Client: The target is Ysc84 actin-binding domain-containing protein, from a Caulobacter species.
Target sequence: MEGKLPDEKIDRAVKTMESWATSWPCDGEIGAVFFTATVNLHATVNGVPLKFFGNAGGIFGLGGDKIGGVLFSDNILALFFNTKTFEYHGFPHYTGVVFFDDDFNVLGHFEGDGIGLAGGLGGGLGGWNWDG
The parent to begin with is this minibinder: MSRRFRRFMRLSRRFRRLVFIFARLILRFYEDGEDLEDFIEEALELYEEMAELLEEMLELMEEEEEEEQ

Computed backbone of the complex, before any changes:
């Protein structure tokens, strides 16, 4: 497991996320019940409507809400075709989602509004699809 | 660059690093079958540390805005 996310790869991923400048408005809906959560995100990228859906396991509060934010990626095609897993972290005033491929390379991330009582940490399977 | 900006950037990097450390914890839980109680305890510790970092980062942003006035 640590072989897929060794410290060196984590350091590179953090540096990569700091460098991403290409972004799009993105909104979503989060729903959580203690140990599970659903994550829905919607973004229109260059006129193309995209939808992310993922199921997370982890530790969460109870509830749900709509959130607004920004989707970041300097390689939107890789994000669309290669996203397989994700990490979710929600706090009362800030929510983030990180998208990964099969080798846990970072493909993009979402940063948005807080999620109140539905906050927590989780991760699971998910993907991006055309929403047309 | 101000002292507050450099501190904010250090906190931001640490926060993002914790995001990936948690992703690694999730992998251990799902693939290695880690005990649920151990997973919950580790995840809560990570959440608390991340929340503290986020609060400090927000405070630094507010202080920087006040100086611009």
């Amino acid at each position: 497991m640590e072989g897929k996310l060794p410290d060196e790869k984590i350091d590179r991923a953090v540096k990569t996320m700091e460098s991403w400048a290409t972004s799009w408005p993105c909104d979503g809906e989060i729903g959580a019940v203690f140990f599970t959560a659903t994550v829905n995100l919607h973004a229109t990228v260059n006129g193309v409507p995209l939808k992310f859906f993922g199921n997370a396991g982890g530790i969460f509060g109870l509830g749900g809400d709509k959130i607004g934010g920004v989707l970041f990626s300097d390689n939107i095609l890789a994000l669309f075709f290669n996203t397989k897993t994700f990490e979710y972290h929600g706090f009362p005033h800030y929510t983030g989602v990180v998208f990964f491929d099969d080798d846990f390379n970072v493909l993009g991330h979402f940063e948005g509004d807080g999620i109140g009582l539905a906050g927590g940490l989780g991760g699971g399977l998910g993907g991006w699809n055309w929403d047309g | 660059m101000s002292r507050r900006f450099r501190r904010f950037m250090r906190l931001s990097r640490r926060f993002r690093r914790l995001v990936f450390i948690f992703a690694r914890l999730i992998l251990r839980f799902y693939e290695d079958g880690e005990d649920l109680e151990d997973f919950i305890e580790e995840a809560l510790e990570l959440y608390e540390e991340m929340a503290e970092l986020l609060e400090e980062m927000l405070e630094l942003m507010e202080e920087e805005e006040e100086e611009e006035q």
Every structure and every verdict on binding here comes from computation, not from a measurement. Does the double mutant R16→L, F20→M, both in the binder's helix 1, leave binding unchanged?

Consultant: No, predicted binding goes up, and this double mutant becomes the parent. In the old design R16 lies against the target's V14 and M17 and forms a salt bridge with its E111. L16 keeps both nonpolar neighbours but loses the salt bridge. F20 sits among I10, A13, V14, M17, F100 and V106; M20 gives up V14 and reaches L5 instead, while also losing V98. A plausible reason is that flexible, nonpolar methionine suits this greasy pocket, but the two mutations are not separated.

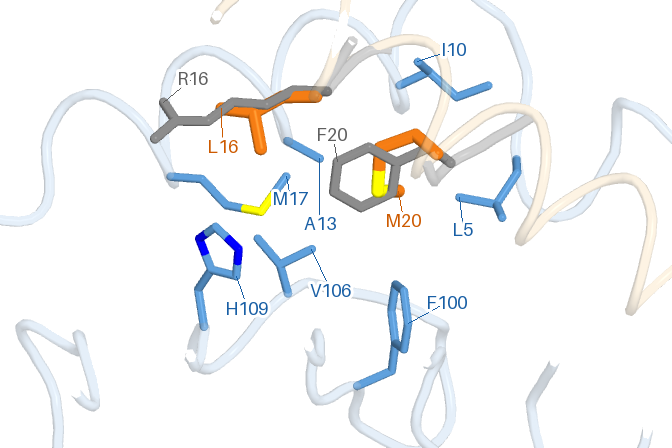
The mutations R16→L and F20→M, old side chains gray and new ones orange, with target residues including I10, M17, F100 and V106 in blue. Each close-up shows one of several predicted models, with close polar atoms joined by dashes; a bond that most other predictions lack is treated as absent in the text.

Client: Classify the effect of R13→K, I21→M and E31→D, all in helix 1, on interface affinity: enhancing, neutral, or detrimental?

Consultant: Detrimental, by prediction, so the parent stays. R13 rests against the target's E18 and forms a salt bridge with it; K13 stays alongside but the salt bridge is gone. E31 pairs with the target's K4, whereas D31 has no steady contact at all, perhaps because aspartate is one carbon shorter. Residue 21 only grazes I10 before and after. Which mutation costs most can't be told from the trio.

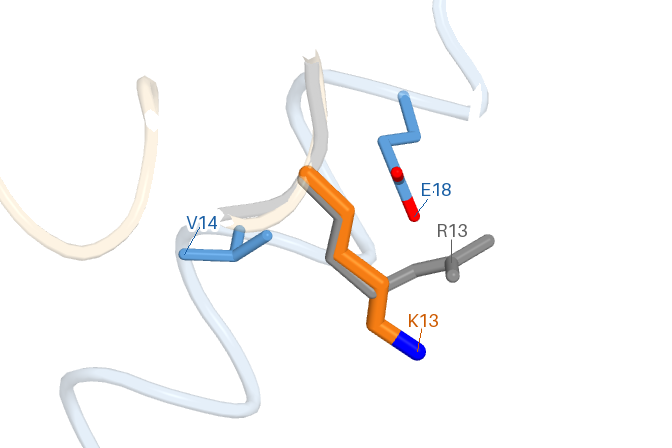
The mutation R13→K beside the target's V14 and E18.

Client: In the computational model, does A23→I, in the middle of helix 1, tighten or loosen the complex with the target?

Consultant: It loosens the modelled complex, and the parent is kept. This is a single mutation, so the effect belongs to it. A23 makes only marginal contact with the target's L5 and F100. I23 presses on both and on E87, and nearby R17 gains I10 and V19 gains E87, while I26 loses G122. More contact with a worse result suggests that the extra bulk fits poorly here, though the contact list alone doesn't prove it.

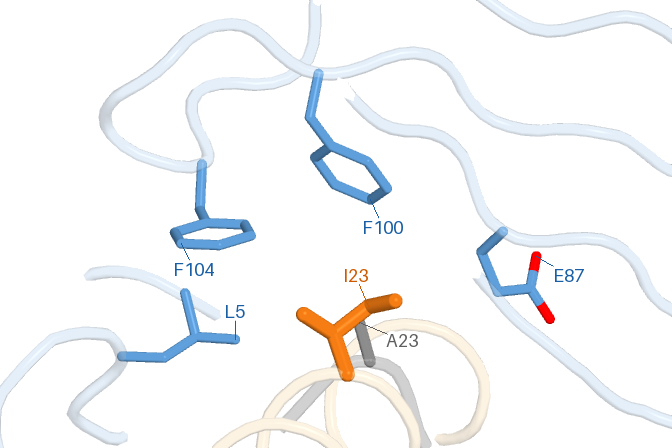
The mutation A23→I beside the target's L5, E87, F100 and F104.

Client: Evaluate the effect of I21→L in helix 1, with F39→I and L54→M in helix 2, on the affinity of the binder for the target.

Consultant: Predicted affinity decreases, and the parent is unchanged. L54 lies across the target's F91 and Y94; M54 keeps only Y94. F39 has a slight touch on I59, which I39 loses, perhaps because isoleucine is smaller than phenylalanine. L21 grazes I10 just as I21 does. I26, not mutated, also loses G122. The three mutations arrive together, so none can be blamed alone.

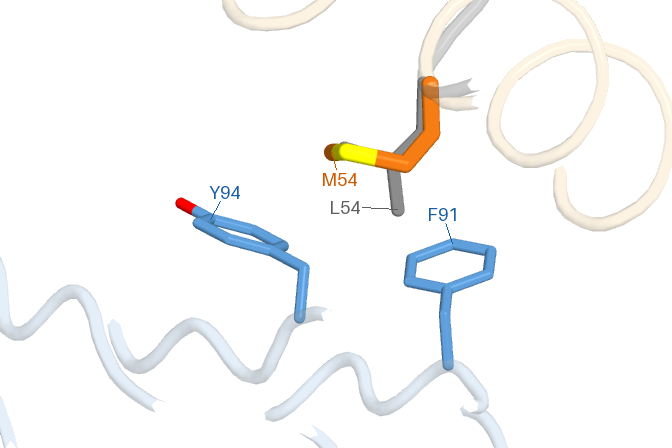
The mutation L54→M beside the target's F91 and Y94.

Client: Does M20→L leave binding unchanged?

Consultant: No, predicted binding goes down, and M20 stays in the parent. Here the mutation stands alone. M20 touches the target's L5, I10, A13, M17, F100 and V106. L20 holds on to I10, A13, M17 and F100 but loses L5 and V106, while V19 picks up E87. The likely reason is reach: leucine is just as nonpolar, but its side chain is shorter.

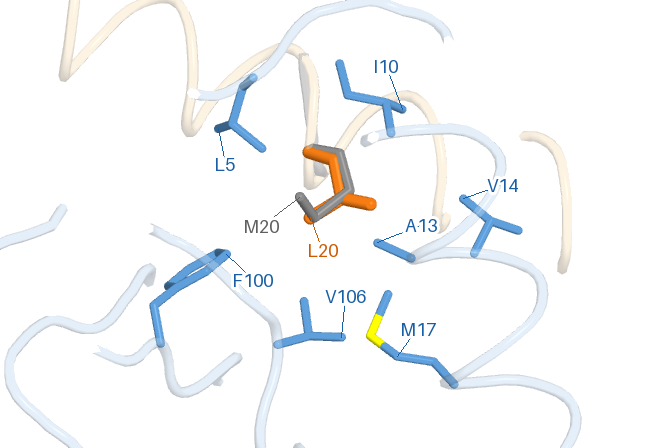
The mutation M20→L among the target's L5, I10, M17, F100 and V106.

Client: Classify the effect of R17→L, F22→Q and R24→M, all in helix 1, on interface affinity: enhancing, neutral, or detrimental?

Consultant: Strongly detrimental in the prediction; the parent stands. R17 forms salt bridges with the target's D7 and D11 and lies against V14. R24 also pairs with D7, rests on L5 and I10, and its side chain hydrogen-bonds to the backbone of L5. F22 covers E87, L121 and G122. The model gives the triple mutant no trustworthy placement, so its new contacts are unknown. Removing two positive charges that face acidic residues is a likely part of the loss, but F22→Q is not ruled out.

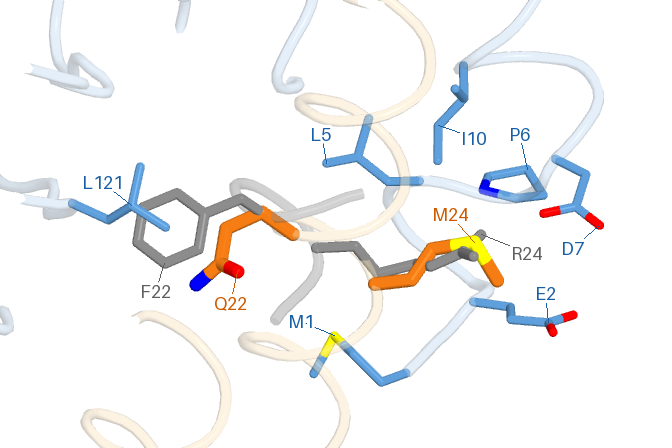
The mutations F22→Q and R24→M, laid onto the parent's pose, near the target's L5, D7, I10 and L121.

Client: In the computational model, do I21→L and L27→I in helix 1, with E42→G in helix 2, tighten or loosen the complex with the target?

Consultant: Neither; the modelled complex is about as strong as before, and the mutations are not carried forward. I27 rests on the target's L5 and F104 exactly as L27 does. Residue 21 still only brushes I10, and residue 42 has no steady target contact either way. R17 gains a contact with I10. Leucine and isoleucine are alike in size and polarity, which fits the flat result.

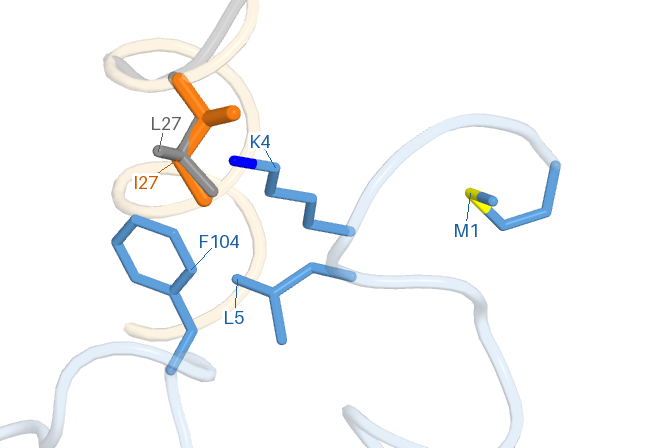
The mutation L27→I beside the target's K4, L5 and F104.

Client: Evaluate the effect of F22→L in helix 1, with I40→Q and L54→V in helix 2, on the affinity of the binder for the target.

Consultant: No discernible effect on predicted affinity, so the parent remains. L22 keeps the target's E87 and L121 but loses G122. Q40 still lies on I59, and V54 still covers F91 and Y94. Around them, the backbone of A23 gains a hydrogen bond to E87, the side chain of Y30 gains one to the backbone of G57, and I26 reaches G123, while M20 loses L5. Perhaps these small gains and losses cancel.

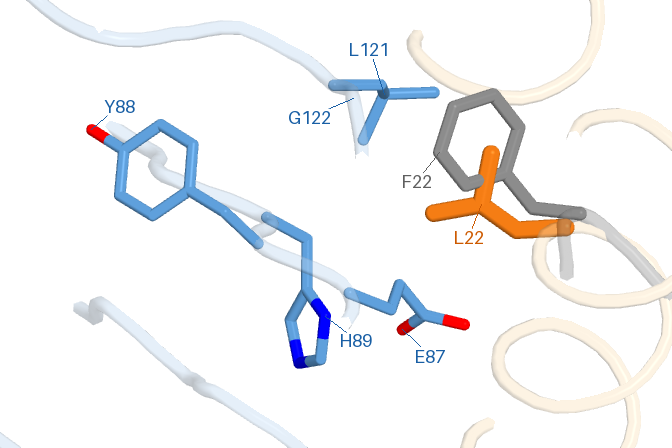
The mutation F22→L near the target's E87, L121 and G122.

Client: Does the double mutant I21→V in helix 1, M50→Y in helix 2, leave binding unchanged?

Consultant: No, predicted binding goes down, and by a large margin; the parent is kept. M50 sits against the target's H89, F91 and L121, while I21 merely grazes I10. The double mutant has no dependable modelled pose, so nothing can be said about what Y50 touches. Tyrosine is bulkier and more rigid than methionine and may not fit the same space, but the pair doesn't isolate it.

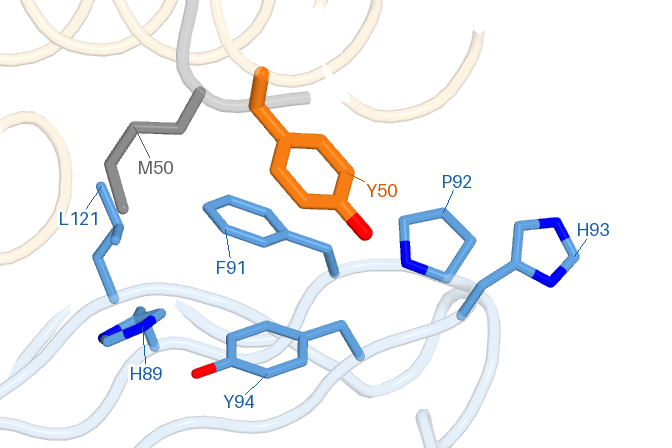
The mutation M50→Y near the target's H89, F91, Y94 and L121.

Client: Classify the effect of L16→E and V19→M, both in helix 1, on interface affinity: enhancing, neutral, or detrimental?

Consultant: Detrimental, and heavily so in the prediction; the parent doesn't change. L16 lies against the target's V14 and M17, and V19 against H89. The mutant's placement is too uncertain to list new contacts. A reasonable inference is that E16 brings a negative charge to a spot where leucine meets nonpolar side chains. How much V19→M adds is unknown.

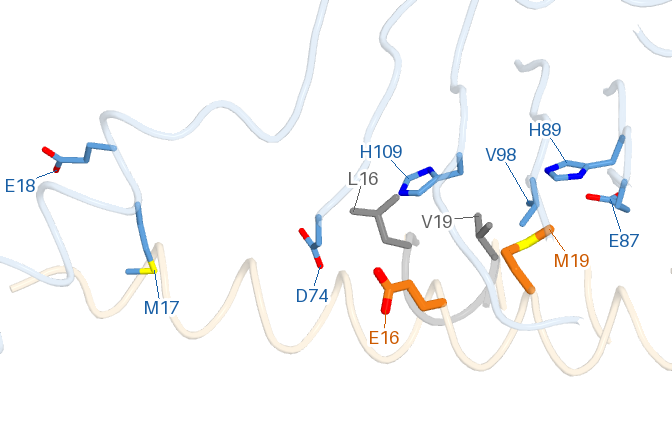
The mutations L16→E and V19→M near the target's M17, E18, E87 and H89.

Client: In the computational model, do V19→A and I26→S, both in helix 1, tighten or loosen the complex with the target?

Consultant: They loosen the modelled complex greatly, and the parent stays. V19 is firmly against the target's H89; A19 only skims H89 and E87. I26 rests on G122, while S26 has just a faint touch on G123. L27 also loses L5, though A23 gains E87 and Y30 gains G57. Both new side chains are smaller and probably bury less surface, but the pair can't be split.

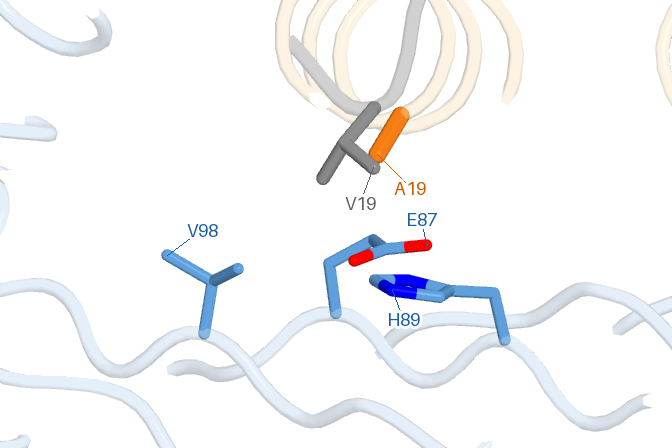
The mutation V19→A near the target's E87, H89 and V98.

Client: Evaluate the effect of E31→R in helix 1 and Y47→D in helix 2 on the affinity of the binder for the target.

Consultant: Predicted affinity decreases sharply, so the parent is retained. Y47 covers the target's F91, G120 and L121, and its side chain hydrogen-bonds to the backbone of G90. E31 forms a salt bridge with K4. No reliable pose exists for the double mutant. Aspartate is small and charged, so it likely can't replace tyrosine's broad aromatic surface; even so, E31→R may share the blame.

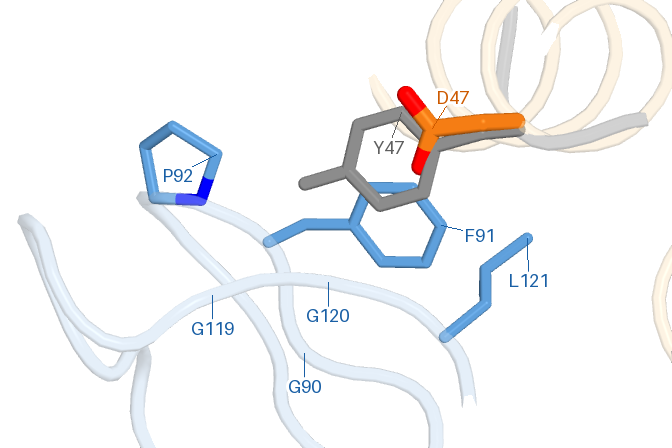
The mutation Y47→D near the target's G90, F91, G120 and L121.

Client: Does I26→L, in helix 1, leave binding unchanged?

Consultant: No, predicted binding goes up, and L26 joins the parent. The mutation is alone, so the gain is its own. I26 touches only the target's G122; L26 touches E87, G122 and G123. Y30 also gains side-chain hydrogen bonds to the backbones of G57 and G123. The wider contact probably explains the improvement: leucine has the same number of atoms as isoleucine, but a different branching.

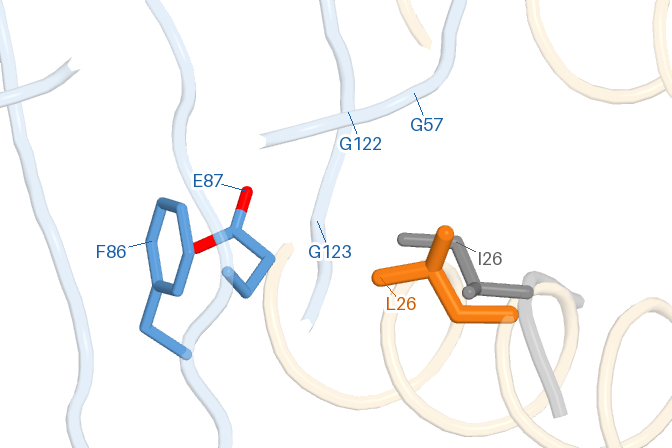
The mutation I26→L near the target's G57, E87, G122 and G123.

Client: Classify the effect of R13→I, L16→E and E31→M, all in helix 1, on interface affinity: enhancing, neutral, or detrimental?

Consultant: Detrimental by a wide margin, according to the prediction; the parent holds. R13 has its salt bridge with the target's E18, E31 has one with K4, and L16 covers V14 and M17. The triple mutant's pose is not reliable. Neither isoleucine nor methionine carries a charge, so both salt bridges must go, which probably hurts. L16→E is present too, so the loss can't be divided.

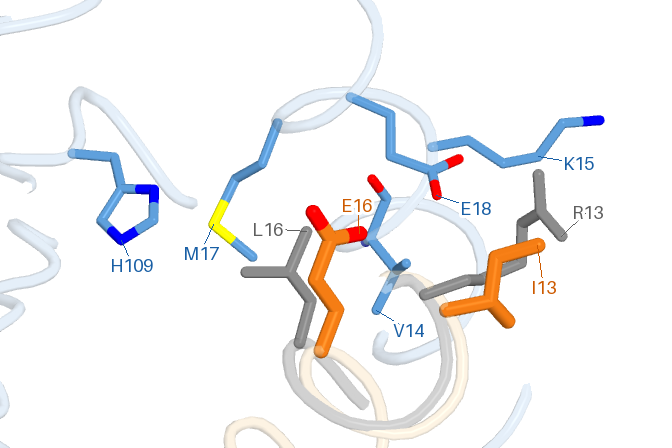
The mutations R13→I and L16→E, laid onto the parent's pose, near the target's V14, M17 and E18.

Client: In the computational model, do R17→Y and R24→E in helix 1, with L46→I in helix 2, tighten or loosen the complex with the target?

Consultant: They loosen it badly in the model, and the parent stays as it is. R17 pairs with the target's D7 and D11; R24 pairs with D7 and hydrogen-bonds through its side chain to the backbone of L5. L46 just grazes L121. The mutant has no credible pose. Putting a negative E24 where arginine faces D7 likely causes repulsion, though the other two mutations can't be cleared.

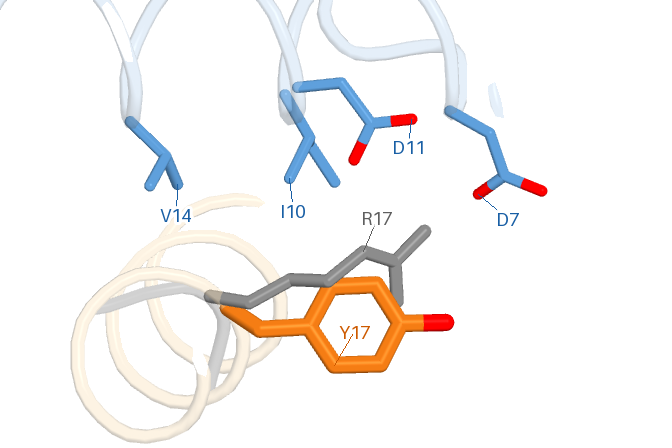
The mutation R17→Y, laid onto the parent's pose, near the target's D7, I10, D11 and V14.

Client: Evaluate the effect of S12→R and F22→A in helix 1, with A51→S in helix 2, on the affinity of the binder for the target.

Consultant: Predicted affinity increases, and the triple mutant becomes the parent. S12 has no steady contact, but R12 forms a salt bridge with the target's E111, the residue R16 paired with originally. A22 keeps only L121, giving up E87 and G122. S51 stays on F91 as A51 does. F39 gains G58 and L46 gains L121, while L26 loses E87 and G123. The new charge pair is a likely contributor, but the trio doesn't isolate it.

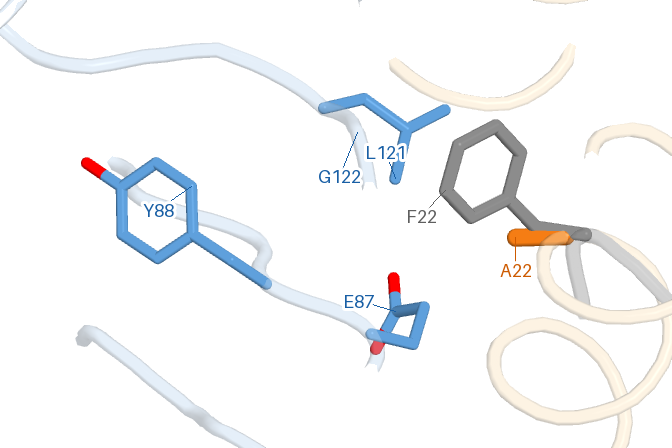
The mutation F22→A near the target's E87, L121 and G122.

Client: Does the triple mutant F8→Y, L27→I, Y30→F, all in helix 1, leave binding unchanged?

Consultant: Yes, predicted binding is about unchanged, and the parent is not replaced. Residue 8 has no steady target contact in either form, and I27 keeps L5 and F104. F30 lacks tyrosine's hydroxyl and loses the side-chain hydrogen bonds to the backbones of G57 and G123, though it rests on G57. L26 regains E87, while E31 no longer lies against K4 and L46 loses L121. The contacts don't show clearly why the sum is flat.

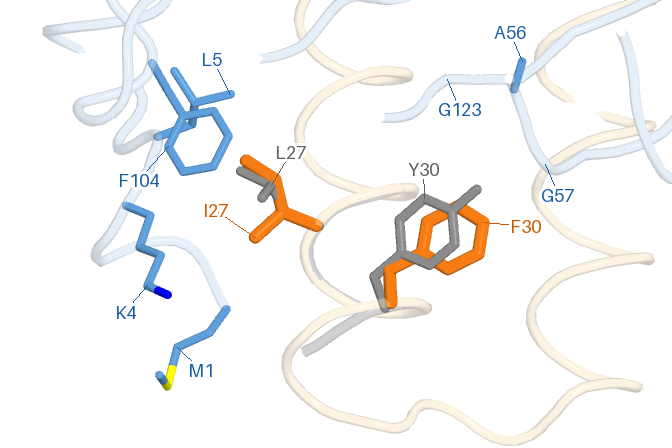
The mutations L27→I and Y30→F near the target's L5, F104, G57 and G123.

Client: Which design is the overall best?

Consultant: The parent carrying S12→R, R16→L, F20→M, F22→A, I26→L and A51→S. Its predicted binding is far better than the starting design's.
Final sequence: MSRRFRRFMRLRRRFLRLVMIAARLLLRFYEDGEDLEDFIEEALELYEEMSELLEEMLELMEEEEEEEQ

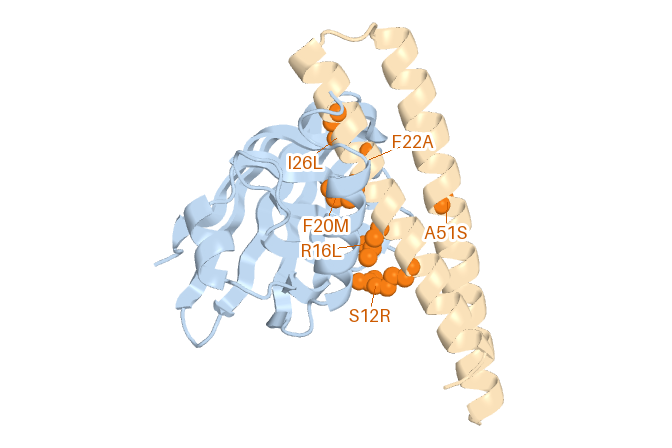
The whole final complex, target pale blue and binder pale orange, with the side chains that differ from the start as orange spheres.

Client: What does this target want from a binder?

Consultant: The predictions favor a helix 1 with two kinds of side chain. Positive charge belongs where the target is acidic: R17 and R24 face D7 and D11, R13 faces E18, and R12 reaches E111. E31 does the reverse, facing K4. Every mutant that changes R13, R17, R24 or E31 is predicted to be worse, though always in company with other mutations.

Between those charges, the helix needs nonpolar side chains of the right shape. Two choices rest on single mutations: methionine over leucine at 20, and leucine over isoleucine at 26. Keep 23 small, since isoleucine there is predicted to hurt. L16 suits V14 and M17, and glutamate appears there only in mutants with large predicted losses. V19 looks best left alone, with the same doubt about its partners. Position 22 doesn't need a large aromatic: leucine is tolerated and alanine sits in the best design.

In helix 2, Y47, M50 and L54 cover the surface around F91. The predictions favor keeping Y47 and M50; valine seems tolerated at 54. Avoid stray negative charge near D7, added bulk at 23, and trading away salt bridges.